Side-chain replacements in an antibody Fv modelled against a DUF4279 protein

The target was a DUF4279 domain-containing protein from Bacteroidota, possibly a single domain of it: MIEIDTHKVSLKFFDFDCLPDELTKELGLEPTRTALKGQEYYIGPENKRVKKTWKWNFWEHQITIVKKDFWIGNQIDDYIDQVIKPRQENIKNITSKCQSEFSIVQYLYDGCNPGLHFKSNRLKIIADIGAEIDIDIYVLGSEQIENKKRKNNEPQHNVYQTLLRSGLGIHAARC

The starting antibody Fv had these variable domains: VH: EVQLEQSGAELMKPGASVKISCKATGYPFTLAWIEWIKQRPGHSLEWIGEIYLGDLQPYYNEKVKGKVTFTADASSNTAYMQLSSLTSEDSAVYYCARTDPNGRYWGQGTTLTVSS VL: DIELTQSPATLSVTPGDSVSLSCRASQSVVFSLHWYQQKSHESPRLLIKYADTLESGIPSRFSGSGSGTDFTLSINSVETEDFGVYFCQQRNRRPYTFGGGTKLDIK

The predicted pose of the binder on its target:
Amino acid sequence: MIEIDTHKVSLKFFDFDCLPDELTKELGLEPTRTALKGQEYYIGPENKRVKKTWKWNFWEHQITIVKKDFWIGNQIDDYIDQVIKPRQENIKNITSKCQSEFSIVQYLYDGCNPGLHFKSNRLKIIADIGAEIDIDIYVLGSEQIENKKRKNNEPQHNVYQTLLRSGLGIHAARC
Amino acid sequence: EVQLEQSGAELMKPGASVKISCKATGYPFTLAWIEWIKQRPGHSLEWIGEIYLGDLQPYYNEKVKGKVTFTADASSNTAYMQLSSLTSEDSAVYYCARTDPNGRYWGQGTTLTVSS
Amino acid sequence: DIELTQSPATLSVTPGDSVSLSCRASQSVVFSLHWYQQKSHESPRLLIKYADTLESGIPSRFSGSGSGTDFTLSINSVETEDFGVYFCQQRNRRPYTFGGGTKLDIK
Repeated sequence: MIEIDTHKVSLKFFDFDCLPDELTKELGLEPTRTALKGQEYYIGPENKRVKKTWKWNFWEHQITIVKKDFWIGNQIDDYIDQVIKPRQENIKNITSKCQSEFSIVQYLYDGCNPGLHFKSNRLKIIADIGAEIDIDIYVLGSEQIENKKRKNNEPQHNVYQTLLRSGLGIHAARC
Repeated sequence: EVQLEQSGAELMKPGASVKISCKATGYPFTLAWIEWIKQRPGHSLEWIGEIYLGDLQPYYNEKVKGKVTFTADASSNTAYMQLSSLTSEDSAVYYCARTDPNGRYWGQGTTLTVSS
Repeated sequence: DIELTQSPATLSVTPGDSVSLSCRASQSVVFSLHWYQQKSHESPRLLIKYADTLESGIPSRFSGSGSGTDFTLSINSVETEDFGVYFCQQRNRRPYTFGGGTKLDIK
């Protein structure tokens, strides 16, 4: 019954011509998900699943953070500093030939949003490697079916979300 | 840099349970995998499984499902492996290893002896 | 599970010799094959990652090659500190299995 806020941070590559495993070797980084162009997959809730095929080769490295003792901002900074920054030149070489995203997905159950903050030096790193930033925020109840539907980028607002936006909850650390 | 310190040797009776610890220093605990590896005398290395410290999700080798349980405590930077219903086949050196995007680090090993 | 078969089981050599150790996988692991050295009473040490990439701090006399199912670890001009057991590990698919090991002994 207790659902816990979950954050996912990813580096993604799309539409490259080589096998995903070649990116793994070049980056020295194990992916959490790969796909080949034409590979089938399914989206949507279980009673309305739609079959899709991958339009391109895909490679993703993702970390998942369960909100208990962690600040998402610190983990994002660490990801940039420890994963992206040491690999800047390799990533630039890859993105010269394909699309890339730095992705953040948030599933928020307790009505507290710590916010997202990027210092300018880290924004420069993301821009210099040729990646776009993609952010999806889902404000959810306790039901798993609602969680899957809200992954389609239509987050629900609640009173805590409104308070955070108004500046009344200006300290994300209070979350 | 990163250092892994495991708990000391254990001498146990068959049927008992034991909990082996693996404490990390020098690096944030939350962005790593902690893996556990078994090595019986005269045998190769056997991958037991791993736990991701960002969400505490464990993954076990099917051969040891029901035998082992992984946990972790982020505040103390310590991961744990509990072995239950011990038999003589559980006598081995158990290693923890930390894997993050920049390296793979091994603990010193914990010797477990299960003896009647 | 992906099985890794290492050969030979034991290799006796004199310091200065060059040797090759084999690791064969039961199915393709592409490049996700890694080599470790374990000396007596020590934990394993990573030597080679992703089939051919030397880990930082490992002497250049070590090298790796191969992809798919057939992999080789080579030691050019073995030194006395190189004696011990060498393991391969695949990390392409859980469980991340190890080979049986090759013991490198002094002749």

Heavy-chain residues carry the prefix H:, light-chain residues L:, and target residues none; numbering is sequential along each chain. The heavy chain lay against the target's I63–V66 strand, loop residue F70 and the helical stretch from Q75 to V83. The light chain covered the helix bearing D21, T24 and K25 and the following loop, through E30. All structures and outcomes here were computed, and nothing was measured.

Variant 1. L:V30S, in CDR-L1, was predicted to boost binding greatly. Valine had only packed against D21, whereas serine formed a hydrogen bond to it. A small hydroxyl donor probably suited this carboxylate better than a nonpolar branch. The replacement was carried forward.

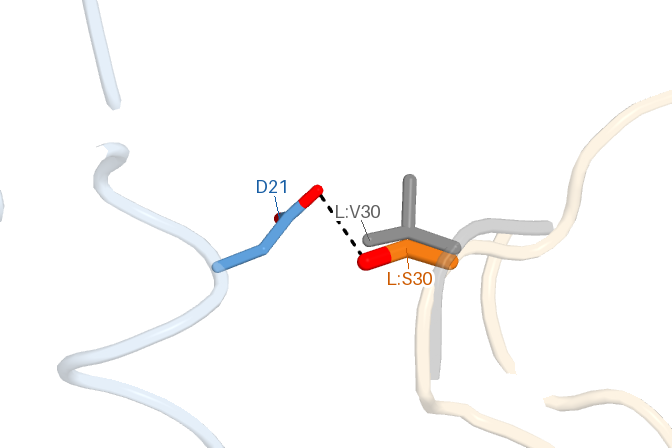
L:V30S beside D21, with the old side chain in gray, the new one in orange and target residues in blue. Dashes in these pictures mark polar contacts in a single prediction; the text follows the consensus of the predictions, so the two can differ.

Variant 2. H:Y52F + L:S32A was predicted to be neutral relative to the best design so far. In CDR-H2, phenylalanine kept tyrosine's contact with I63 but not with T64, while alanine in CDR-L1 lost serine's marginal contact with E30. L:Y50 also lost its hydrogen bond to E30. A new backbone hydrogen bond from H:D55 to T64 and a salt bridge from H:R104 to E30 may have compensated. Neither replacement was kept.

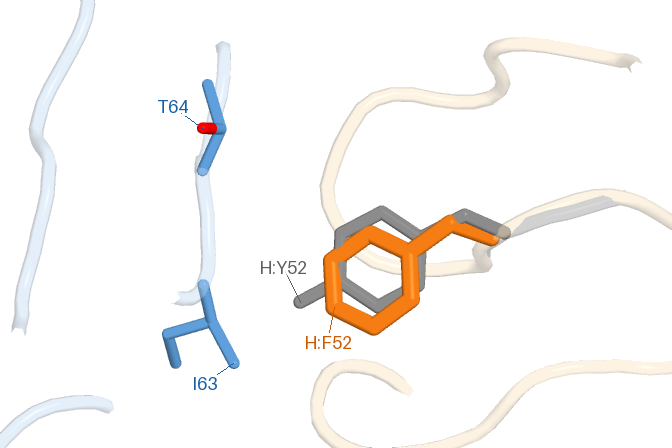
H:Y52F with target residues I63 and T64.

Variant 3. H:L31I + H:Y52V was expected to reduce affinity. Isoleucine in CDR-H1 still reached I63 and Q82 but lost leucine's contact with D78. Valine made no lasting contact where tyrosine had covered I63 and T64. Both new side chains branch near the backbone and may have lacked reach, though their effects could not be separated. The pair was dropped.

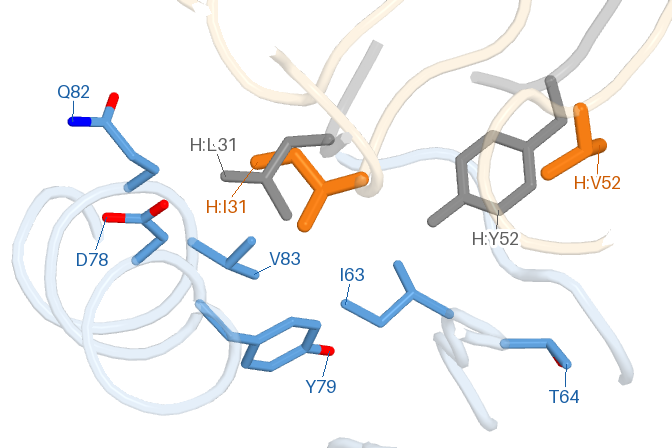
H:L31I + H:Y52V with I63, T64, D78, Y79, Q82 and V83.

Variant 4. H:L56F, in CDR-H2, was predicted to be beneficial and joined L:V30S in the best design so far. Leucine had made no consistent contact, and phenylalanine only grazed F70. An aromatic neighbour could suit that ring, but so faint a contact did not fully explain the gain.

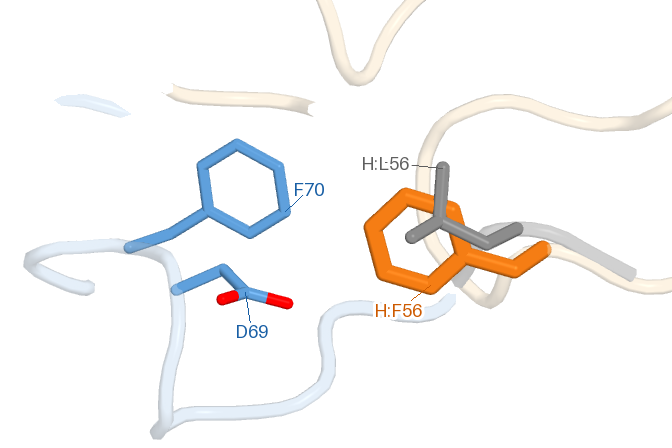
H:L56F near D69 and F70.

Variant 5. H:P28R + H:L31G was predicted to diminish binding sharply and was discarded. Proline and leucine had both rested against D78 and Q82, with leucine also reaching I63. The variant could not be placed reliably on the target, so its contacts were unknown. Losing the leucine side chain and the proline's rigidity together may have loosened CDR-H1.

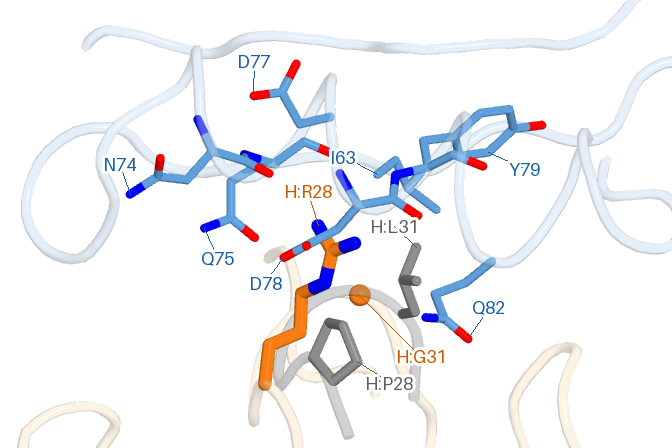
H:P28R + H:L31G laid onto the earlier design's pose, with nearby residues including I63, D78 and Q82.

Variant 6. H:P28Y + H:N102D was predicted to be deleterious. Tyrosine only brushed D78, where proline had packed against both D78 and Q82. In CDR-H3, asparagine had hydrogen-bonded to R87 and to the side chain and backbone of Q82; aspartate held none of these, plausibly because it lacks the amide donor. Packing of H:T30 on Q75 and H:P101 on L29 also disappeared. Neither replacement was tested alone or retained.

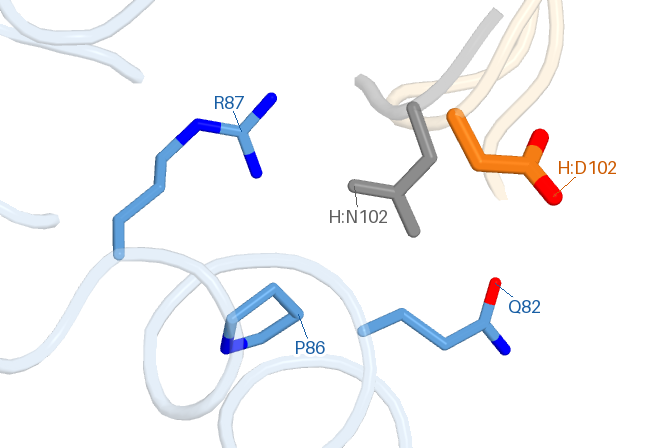
H:N102D with Q82, P86 and R87.

Variant 7. H:T30G, in CDR-H1, was expected to reduce affinity and was set aside. Threonine had packed against I65, F70 and Q75 and hydrogen-bonded to Q75, a mixed role suited to its methyl and hydroxyl groups. Glycine supplied none of this, and the H:P28–D78 and H:N102–R87 contacts lapsed too.

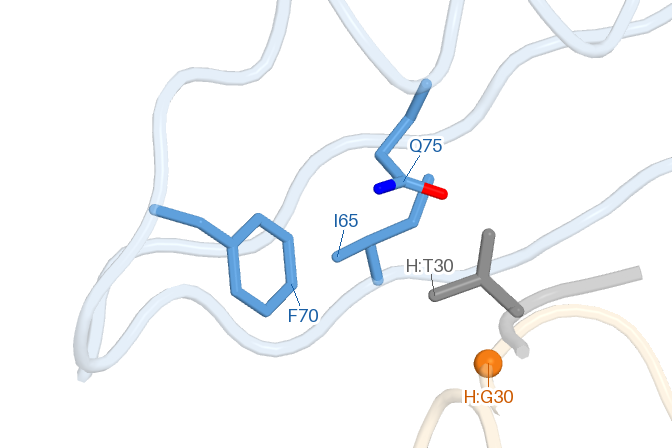
H:T30G with I65, F70 and Q75.

Variant 8. With L:S32L, binding was predicted to diminish. Serine had lightly touched E30, whereas leucine skimmed D21 and T24. H:R104 and L:R91 gained salt bridges to E30, but hydrogen bonds were lost from H:N102 to R87 and the Q82 backbone, and from L:Y50 to the E30 backbone. A bulky nonpolar group between acidic residues may have shifted the interface. Serine stayed.

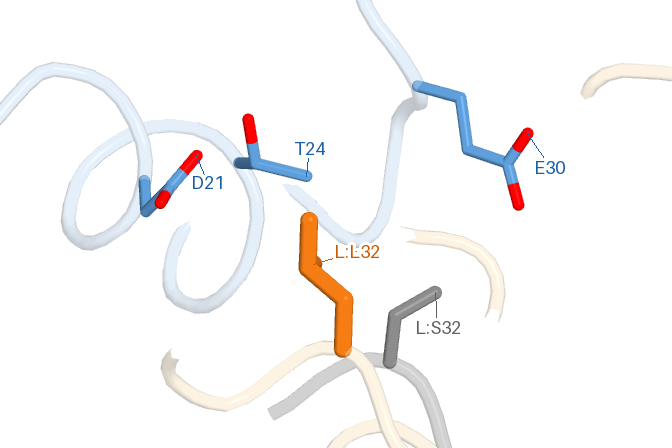
L:S32L with D21, T24 and E30.

Variant 9. L:S30V, a return to the starting residue, was predicted to be strongly deleterious. The hydrogen bond to D21 gave way to simple packing, and the H:P28–D78, H:N102–R87 and L:Y50–E30 backbone contacts were lost. This mirrored variant 1 and suggested that the serine helped seat the wider interface. It was retained.

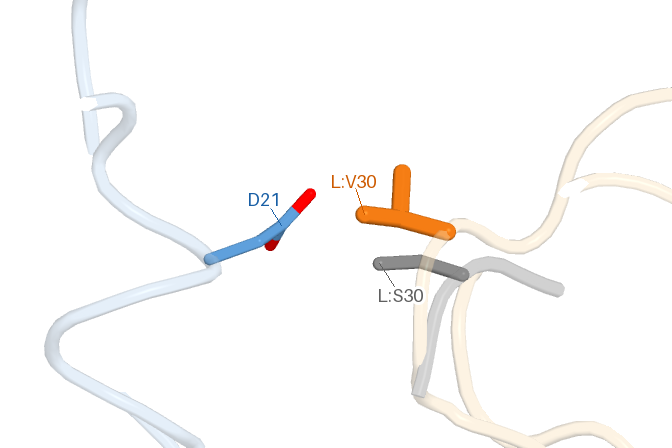
L:S30V beside D21.

Variant 10. L:S32G was expected to reduce affinity and was not adopted. Glycine gave up serine's faint contact with E30. H:F29 gained packing on Q82 and L:Y50 on K25, but H:P28 left D78, H:T30 lost packing on Q75, and H:N102 lost its bond to the Q82 backbone. The local loss seemed too small to explain the result; added loop flexibility may have contributed.

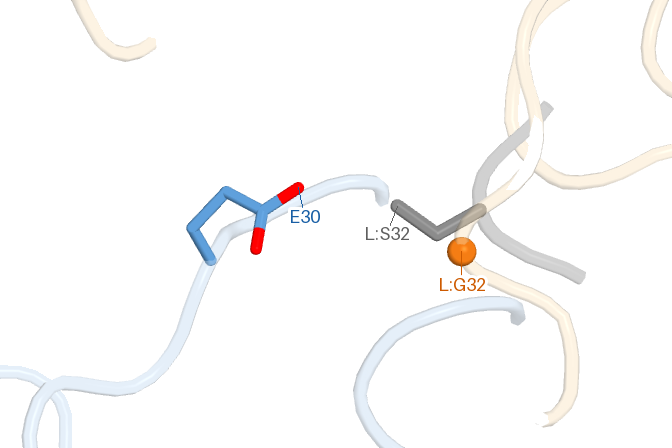
L:S32G near E30.

Variant 11. A steep drop in affinity was predicted for H:F56N + L:F31E, which was rejected. The original rings had grazed F70 and packed against K25, respectively, and no dependable binding orientation emerged without them. Glutamate might have paired with K25 but could also have been repelled by D21. Either replacement could have been responsible.

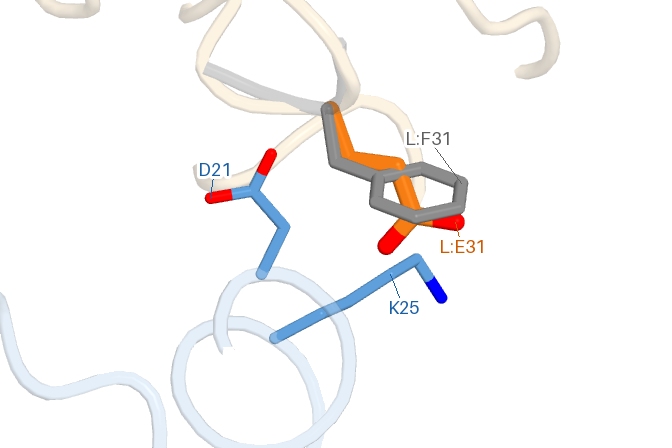
L:F31E laid onto the earlier design's pose, with D21 and K25.

Variant 12. H:P28N + L:S32K was expected to enhance affinity, and both replacements were carried forward. Asparagine traded proline's Q82 contact for a hydrogen bond to D78, against which it still packed. Where serine had hardly reached E30, lysine formed salt bridges to both D21 and E30, although L:Y50 lost its bond to the E30 backbone. Each new side chain offered a donor to a carboxylate, so either or both could have produced the gain.

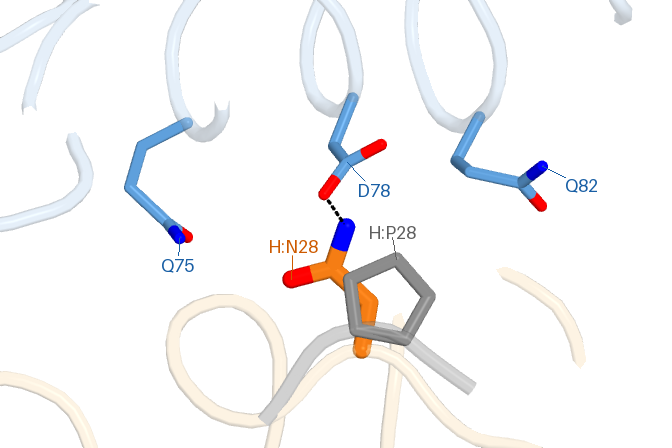
H:P28N with Q75, D78 and Q82.

Variant 13. H:T30V + H:N102W was predicted to diminish binding severely. Valine, threonine's nonpolar look-alike, still packed on F70 and Q75 but lost I65 and the Q75 hydrogen bond. Tryptophan rested on P86 in place of asparagine's hydrogen bonds to Q82. New packing, including H:Y27 on Q82, apparently did not offset the combined polar losses. The pair was dropped.

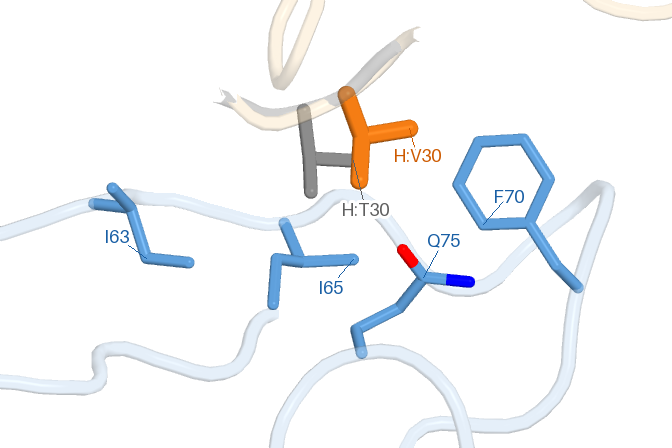
H:T30V with I63, I65, F70 and Q75.

Variant 14. H:Y52R was predicted to be deleterious and was not kept. Tyrosine had packed on T64 and hydrogen-bonded to its backbone, whereas arginine made only glancing contact. H:N28 also lost packing on D78, and H:T30 on I65. Taken with variants 2 and 3, this suggested that the strand favored an aromatic ring, with the hydroxyl possibly dispensable.

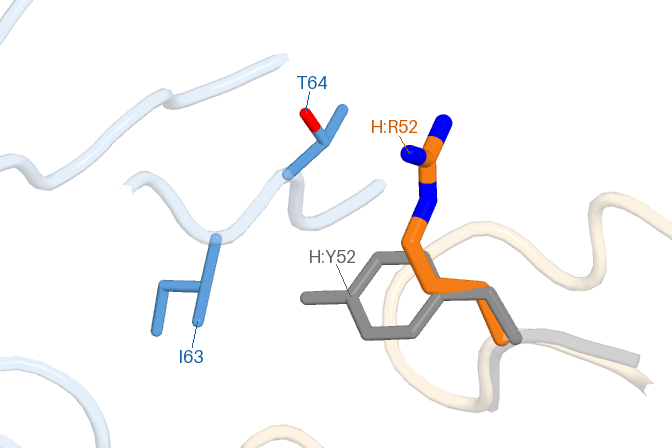
H:Y52R with I63 and T64.

The best design overall was variant 12, carrying H:P28N + H:L56F + L:V30S + L:S32K. It had a confidently modelled interface and was predicted to bind far better than the start: VH: EVQLEQSGAELMKPGASVKISCKATGYNFTLAWIEWIKQRPGHSLEWIGEIYLGDFQPYYNEKVKGKVTFTADASSNTAYMQLSSLTSEDSAVYYCARTDPNGRYWGQGTTLTVSS VL: DIELTQSPATLSVTPGDSVSLSCRASQSVSFKLHWYQQKSHESPRLLIKYADTLESGIPSRFSGSGSGTDFTLSINSVETEDFGVYFCQQRNRRPYTFGGGTKLDIK

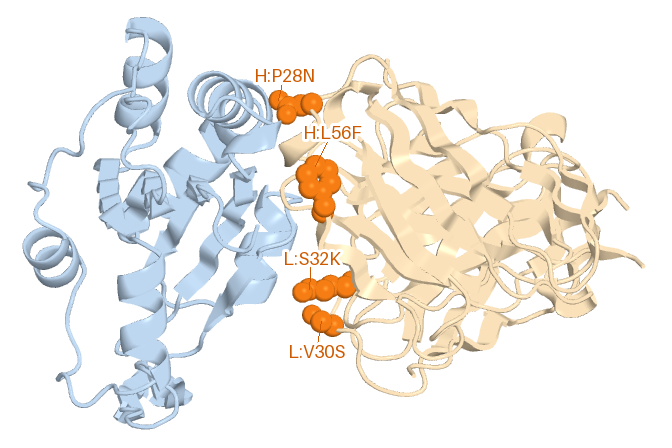
The final complex, with the target in pale blue, the binder in pale orange and side chains differing from the start as orange spheres.

Overall, the predictions favored hydrogen-bond donors and positive charge facing the target's acidic residues. The clearest case was serine at L:30 for D21; lysine at L:32 for D21 and E30 and asparagine at H:28 for D78 were supported only as a pair. Polar side chains were also favored at H:30, where threonine met Q75, and H:102, where asparagine met Q82. Aromatic rings suited H:52 on the strand and H:56 near F70. Packing by H:L31, H:P101, L:F31 and L:Y50, the H:G54–V66 backbone bond and the L:D52–K25 salt bridge completed the core of the modelled interface.

The predictions disfavored valine at L:30, glycine at H:30, leucine or glycine at L:32, and arginine at H:52. They also argued against paired changes that stripped packing from CDR-H1, removed both H:F56 and L:F31, or gave up the amide of H:N102.